The target was a helix-turn-helix type 11 domain-containing protein from Bacteroidota, or possibly one domain of it.

Target sequence: MPKYYFDRLEYLDELIRHRRTGSPSQLAEKFNVSKRTVFEYIEILKSLGAEVEYCRYRETYYYKRQGRFDFHFKLINTLVILLMQFVISLESYLF

Starting nanobody, numbered sequentially along the chain: QVQLVESGGGLVQAGGSLRLACIASGRTSSIKVTAWFRQAPGKEREFVAAIERSSGTTYYGESVKGRFTISRDNAKNTVYLQMNRLKPEDTAVYFCAALIALGIDPTKEDNYVFWGQGTQVTVSS

In silico complex, binder last:
């Protein structure tokens, strides 16, 4: 997987949310990729649940229903971690 | 979400120096590039400098090369613009901006969606 892949999808999400993508050709130039690749990025966002539409008048993609993507690692709840550590410690003690 | 706040602007005599800071908050680990742009009254916004967060690679506009230095302190989520040998032509509102992707032209203002509110720099004769 290219090292820019998720960063590009997140950046595209930001452009769509702000209605500032430009045309598919302008996106292709911005990303230094083919128009086909831009369409693939859009299809990926759709496959992940976004209702992505294109407005010819404003020359922008937009979300029909507002939303955002978050491709960041999130920590598990601290209480859950402490409980798991307690269980592990108990097992060590009994054996 | 990324929020940017500029500081360090003010009034300075020609030949003097100022140091601007751009402090990021929110999802700061997503920031790949931080840049400075400026806008003088009645003029279009102009690229000043940019720095890549990971590599430290820097970019400078032609009008500031050799006088301005951009640097970063990733631990403080802060990017600095050291402005030396200031001229009256440097008078402008300076804006901090952030990109969350690499491989995008850092000198084009239209590529940036995260912006600070700007800080005034005034260089007197």
């Amino acid at each position: 997987m290219p090292k820019y892949y998720f960063d590009r999808l997140e950046y595209l999400d930001e452009l769509i949310r702000h209605r500032r993508t430009g045309s598919p050709s302008q996106l292709a130039e911005k990303f230094n990729v083919s128009k086909r690749t831009v369409f693939e990025y859009i299809e990926i966002l759709k496959s992940l649940g976004a209702e992505v539409e294109y407005c010819r008048y404003r020359e922008t993609y937009y979300y029909k229903r507002q939303g955002r993507f978050d491709f960041h690692f999130k920590l598990i709840n601290t209480l859950v971690i402490l409980l798991m550590q307690f269980v592990i410690s108990l097992e060590s003690y009994l054996f | 979400q990324v929020q940017l706040v500029e500081s360090g602007g003010g009034l300075v005599q020609a030949g003097g120096s100022l140091r601007l800071a751009c402090i990021a908050s929110g999802r700061t680990s997503s920031i790949k590039v931080t840049a400075w742009f400026r806008q003088a009254p009645g003029k279009e916004r102009e690229f000043v400098a940019a720095i890549e967060r990971s590599s430290g690679t820097t970019y400078y506009g032609e009008s500031v090369k050799g006088r301005f230095t951009i640097s970063r302190d990733n631990a403080k989520n802060t990017v600095y613009l050291q402005m030396n040998r200031l001229k009256p032509e440097d008078t402008a509102v300076y804006f901090c901006a952030a990109l969350i992707a690499l491989g995008i032209d850092p000198t084009k203002e239209d590529n940036y969606v995260f912006w600070g509110q700007g800080t005034q720099v005034t260089v007197s004769s």

All structures and outcomes here came from computational prediction, and none was measured in an assay.

## Variant 1: A101F

A101F lowered computed binding. In the binder's CDR3 loop, Ala101 had rested against the target's Asp7 and Tyr11, but the variant could not be placed reliably. A phenyl ring was probably too bulky for that space. The starting nanobody remained the working design.

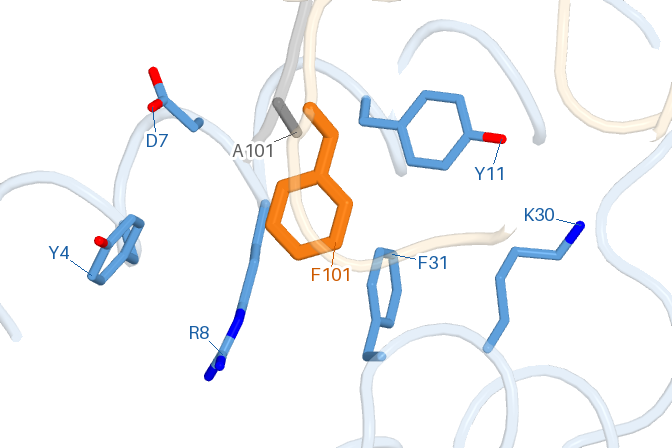
A101F is shown near target Asp7 and Tyr11, with the old side chain gray, the new one orange and target residues blue. Throughout, dashed lines are the polar contacts of just the one model drawn; the text counts only contacts that most of the models share.

## Variant 2: I100N/N111H

The CDR3 pair I100N/N111H gave a predicted loss and was dropped. Ile100 had packed against target Glu10 and Tyr11, while Asn111 made a backbone hydrogen bond with Tyr11 and another hydrogen bond with Lys30. The new complex was too uncertain to show which swap was responsible.

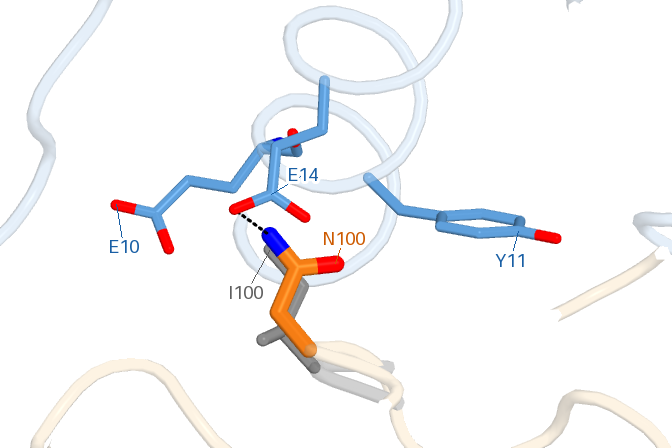
I100N is shown with target Glu10, Tyr11 and Glu14.

## Variant 3: I100F/I104V/Y112F

I100F/I104V/Y112F was a poorer predicted binder, with no dependable binding mode, and was discarded. In CDR3, it enlarged Ile100 and shortened Ile104, which had lain against target Tyr11, Lys30 and Phe31. Either could have disturbed packing. Tyr112 bonded to target Arg20 through backbone, so its hydroxyl was a less obvious cause.

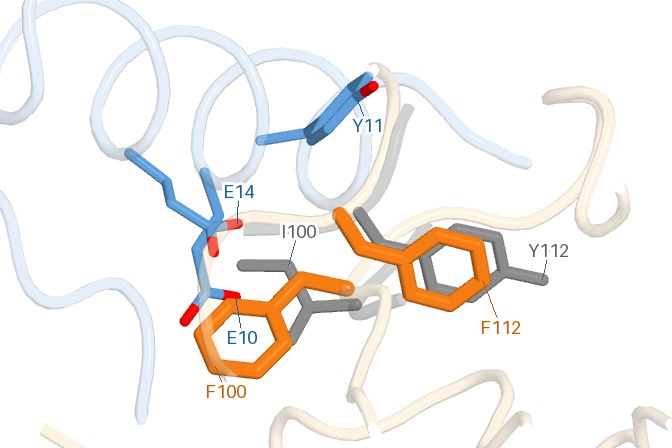
I100F and Y112F are shown with target Glu10, Tyr11 and Glu14.

## Variant 4: L102I/G103Y/E109F

L102I/G103Y/E109F left computed binding about level, and the working design stood. Within CDR3, Ile102 kept leucine's contact with target Tyr4, and Tyr103 added another. Phe109, like the glutamate before it, only grazed target Arg20. The added aromatic surface brought no evident net benefit.

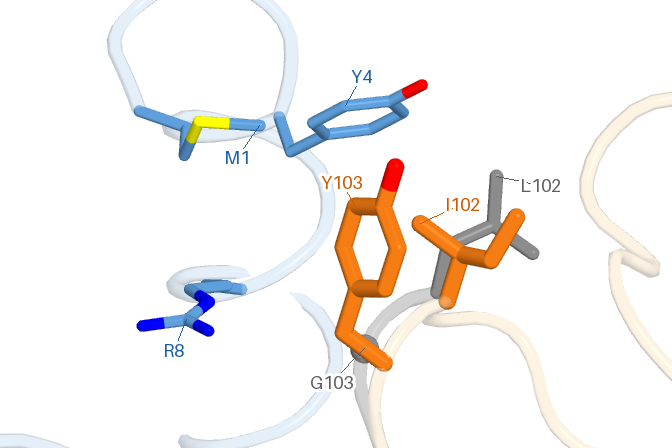
G103Y and L102I are shown with target Met1, Tyr4 and Arg8.

## Variant 5: L102P/G103D/V113I

With L102P/G103D/V113I in CDR3, computed binding went up, and this became the working design. Val113 had only skimmed the target, whereas the longer Ile113 packed against its helical residues Tyr11, Glu14, Leu15 and His18. Pro102 retained the contact with target Tyr4, and Asp103 brushed Tyr4 and Lys30. Fuller packing and a loop stiffened by proline were plausible contributors, but no swap was tested alone.

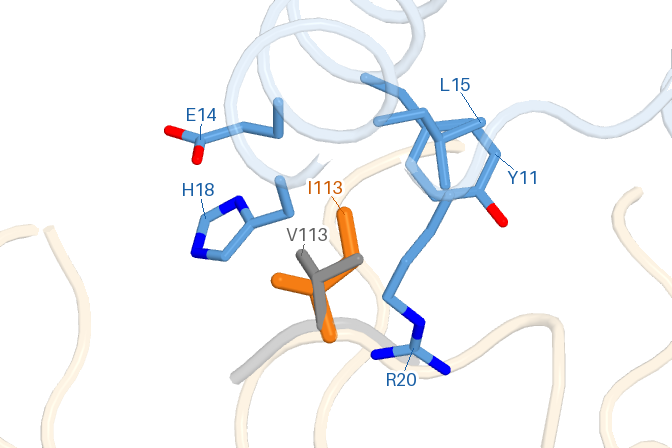
V113I is shown with target Tyr11, Glu14, Leu15, His18 and Arg20.

## Variant 6: L99A/D103N/Y112L

L99A/D103N/Y112L caused a large predicted loss and was rejected. These CDR3 swaps trimmed the leucine lying on target Tyr11, neutralized the marginally contacting Asp103, and replaced the tyrosine at the backbone bond to target Arg20. Without a trustworthy complex, their effects could not be separated.

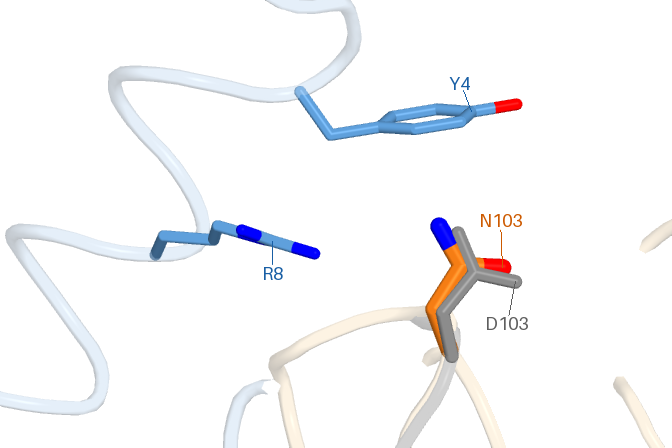
D103N is shown near target Tyr4 and Arg8, with the variant overlaid on the earlier design's pose.

## Variant 7: I113W

I113W was far inferior by the score and was not kept. The binder's Ile113 had fitted against target Tyr11, Glu14, Leu15 and His18, but tryptophan yielded no reliable placement. Its broad, rigid ring probably exceeded the room available on this helix.

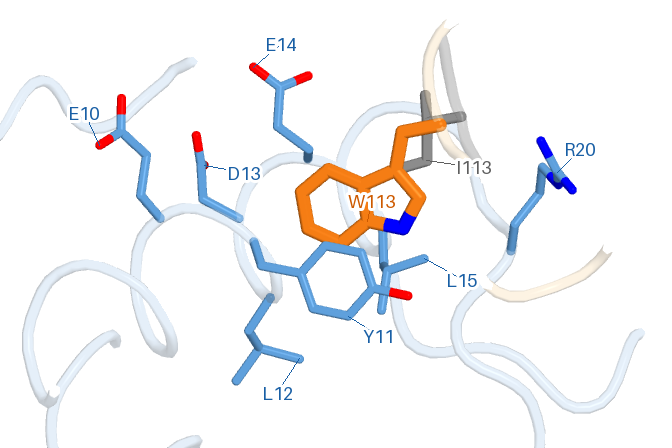
I113W is shown near target Tyr11, Glu14, Leu15 and Arg20, superimposed on the earlier design's pose.

## Variant 8: A101S/Y112P

The predicted effect of A101S/Y112P was strongly negative, so the working design stayed. Serine put a polar group where the binder's Ala101 met target Tyr11. Proline, which restricts the backbone and lacks an amide hydrogen, may have upset position 112's bond to target Arg20. The modelled complex was too uncertain to confirm either explanation.

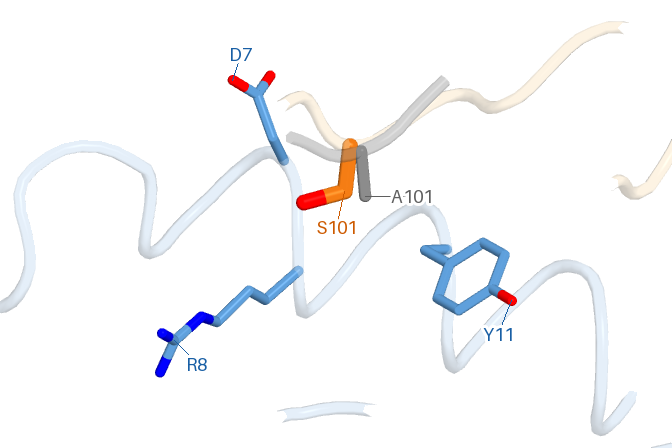
A101S is shown with target Asp7, Arg8 and Tyr11.

## Variant 9: S29Y/I100K

S29Y/I100K produced a predicted gain and became the working design. In CDR1, Ser29 had made no consistent contact, whereas Tyr29 reached target loop residues Asp70 and His72 and hydrogen-bonded to Asp70. Lys100 kept isoleucine's packing on target Tyr11 and formed a salt bridge with Glu14, despite the like charges of Arg17 and Arg68 nearby.

Binder Ala101 and Pro102 also gained contact with target Asp7. Binder Arg27 settled against target Arg68, giving up its Glu10 salt bridge and His72 hydrogen bond. Either swap could have contributed to the gain.

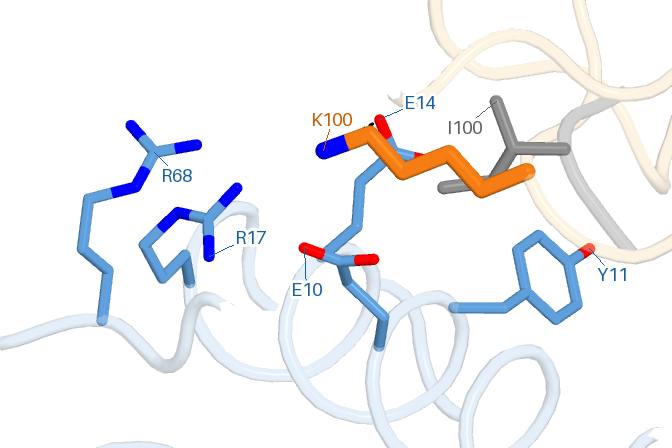
I100K is shown with target Glu10, Tyr11, Glu14, Arg17 and Arg68.

## Variant 10: P102W

Computed binding fell sharply with P102W, which was discarded. The binder's Pro102 had sat against target Tyr4 and Asp7, and no credible complex emerged with tryptophan. Because leucine and isoleucine had also fitted here, excess bulk seemed a likelier cause than a strict need for proline.

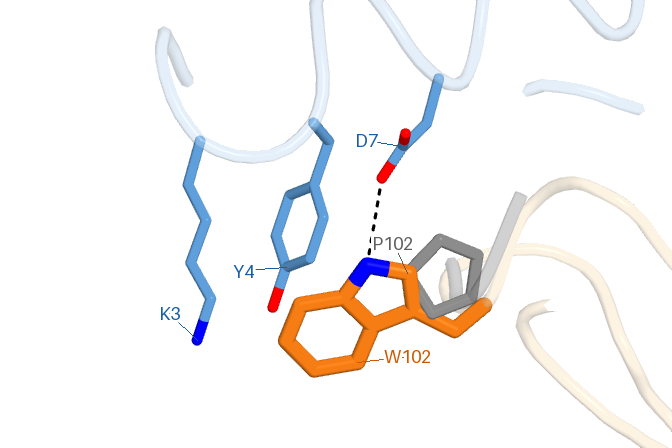
P102W is shown with target Lys3, Tyr4 and Asp7.

## Variant 11: R27G/Y29F

The CDR1 pair R27G/Y29F was a poorer predicted binder than the working design, which was retained. Gly27 lost arginine's salt bridge with target Asp70 and its packing on Arg68. Phe29 still met target His72 but lacked the hydroxyl to bond with Asp70. Removing both polar links to Asp70 probably outweighed any relief of repulsion from Arg68.

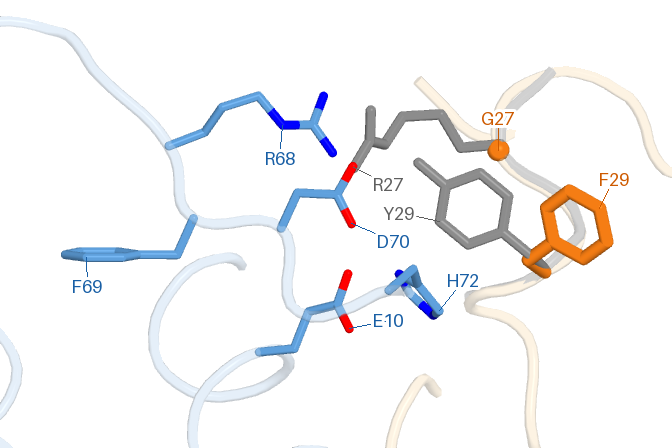
Y29F and R27G are shown with target Glu10, Arg68, Asp70 and His72.

## Variant 12: Y29S/K32H

Y29S/K32H brought a large predicted loss and was set aside. In CDR1, Ser29 gave up tyrosine's contacts with target Asp70 and His72, and His32 made a hydrogen bond to Asp7 in place of lysine's salt bridge. Binder Lys100 and Ala101 lost packing on target Tyr11 and Asp7, respectively. Binder Arg27 regained its links to target Glu10 and His72, evidently without compensating.

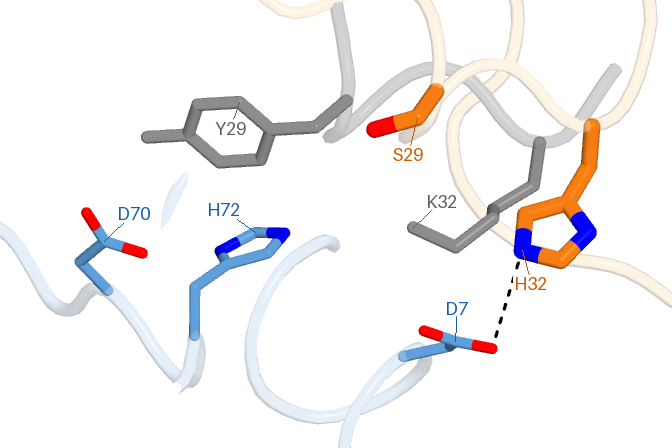
K32H and Y29S are shown with target Asp7, Asp70 and His72.

## Variant 13: K32H

K32H alone lowered computed binding and was not adopted. The shorter, mostly neutral histidine packed against target Tyr4 instead of pairing with Asp7, and binder Pro102 and Asp103 each lost a packing contact. This suggested that the lysine salt bridge mattered. The steeper fall in variant 12 implied that Tyr29 contributed too.

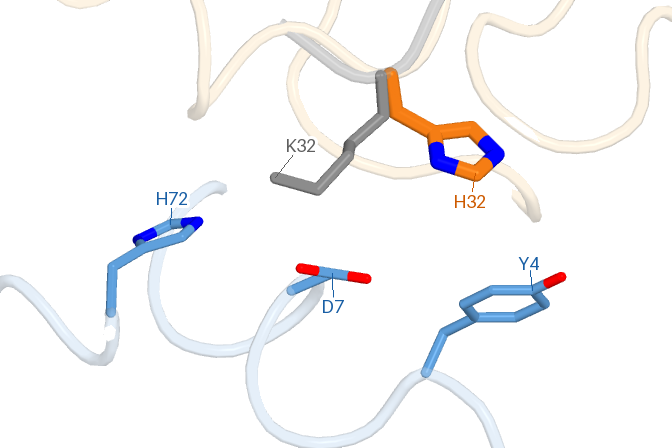
K32H is shown with target Tyr4, Asp7 and His72.

## Variant 14: D110N

The predicted effect of D110N was neutral, and Asp110 stayed. Both side chains at this CDR3 position lay at the fringe of target Arg20 and Lys30, so the negative charge apparently added little.

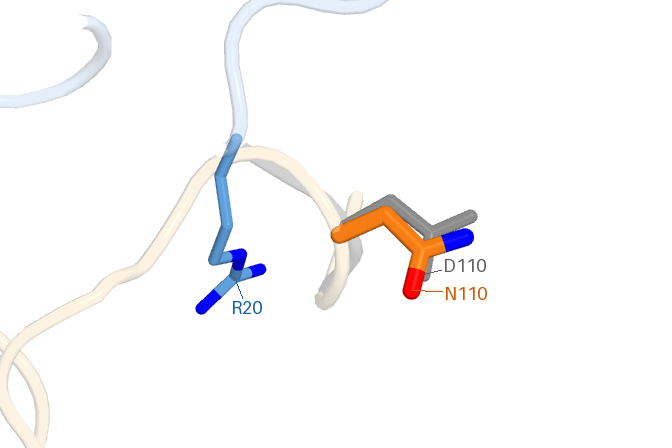
D110N is shown beside target Arg20.

## Variant 15: K100I/D103G/I113V

K100I/D103G/I113V, which restored three starting CDR3 residues, was far inferior by the score and was dropped. Ile100 packed against target Glu10, Tyr11 and Glu14 but could form no salt bridge. Gly103 lost the Tyr4 packing and Arg8 salt bridge that Asp103 by then made with the target, and Val113 only grazed the helix. Binder Tyr29 also let go of target Asp70. The loss could not be assigned to one swap.

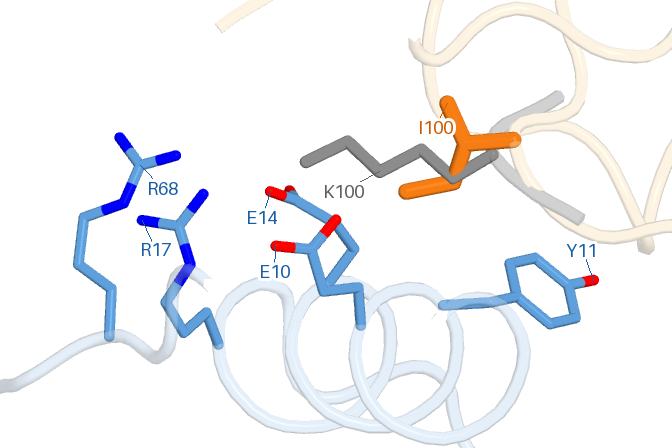
K100I is shown with target Glu10, Tyr11, Glu14, Arg17 and Arg68.

## Variant 16: I113D

I113D sent computed binding steeply down, leaving no reliable complex, and was rejected. The binder's Ile113 had packed against target Glu14, Leu15, His18 and Arg20. Aspartate was probably a poor match for nonpolar Leu15 and repelled by Glu14.

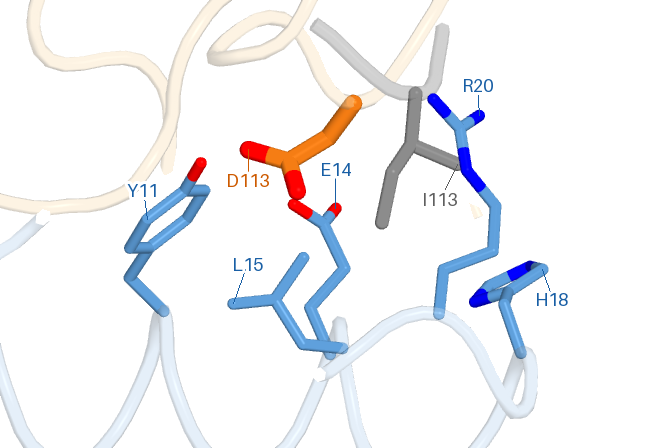
I113D is shown near target Glu14, Leu15, His18 and Arg20, overlaid on the earlier design's pose.

## Variant 17: F114K

F114K was a better predicted binder and became the working design. In CDR3, Phe114 had lain against target Glu14 and His18, whereas Lys114 made no lasting contact. Binder Lys100 also lost its salt bridge with target Glu14. The contacts therefore did not explain the gain.

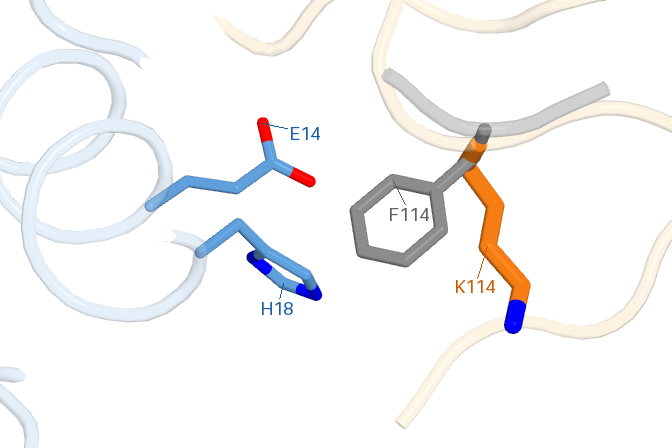
F114K is shown with target Glu14 and His18.

## Overall design and target preferences

The best design carried S29Y/I100K/L102P/G103D/V113I/F114K. It was far superior to the starting nanobody by the score, although its predicted interface was only moderately confident.

Final sequence: QVQLVESGGGLVQAGGSLRLACIASGRTYSIKVTAWFRQAPGKEREFVAAIERSSGTTYYGESVKGRFTISRDNAKNTVYLQMNRLKPEDTAVYFCAALKAPDIDPTKEDNYIKWGQGTQVTVSS

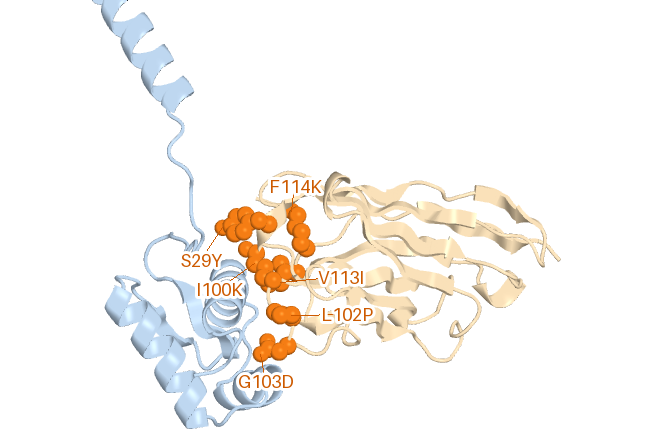
The whole final complex is shown with the target pale blue, the binder pale orange and side chains that differ from the start as orange spheres.

The predictions favored a close CDR3 fit around target Tyr11, made by binder Leu99, Lys100, Ala101 and Ile104. They preferred a small residue at 101, a compact one at 102 beside target Tyr4 and Asp7, and a medium-sized hydrophobic one at 113 against Leu15 and His18. Binder residues 110 to 112 supplied backbone hydrogen bonds with target Tyr11 and Arg20.

Around this core, the favored designs matched polar groups. Binder Lys32 paired with target Asp7, Asp103 with Arg8, and Arg27 with Asp70, while Tyr29 hydrogen-bonded to target Asp70 and His72. Of these pairings, only that of Lys32 was tested by a lone swap. Lysine was favored at 114 for unclear reasons, and charge at 110 mattered little.

The predictions argued against large aromatics at binder positions 101, 102 and 113, an acid at 113, histidine at 32, and removal of CDR1's polar links to target Asp70.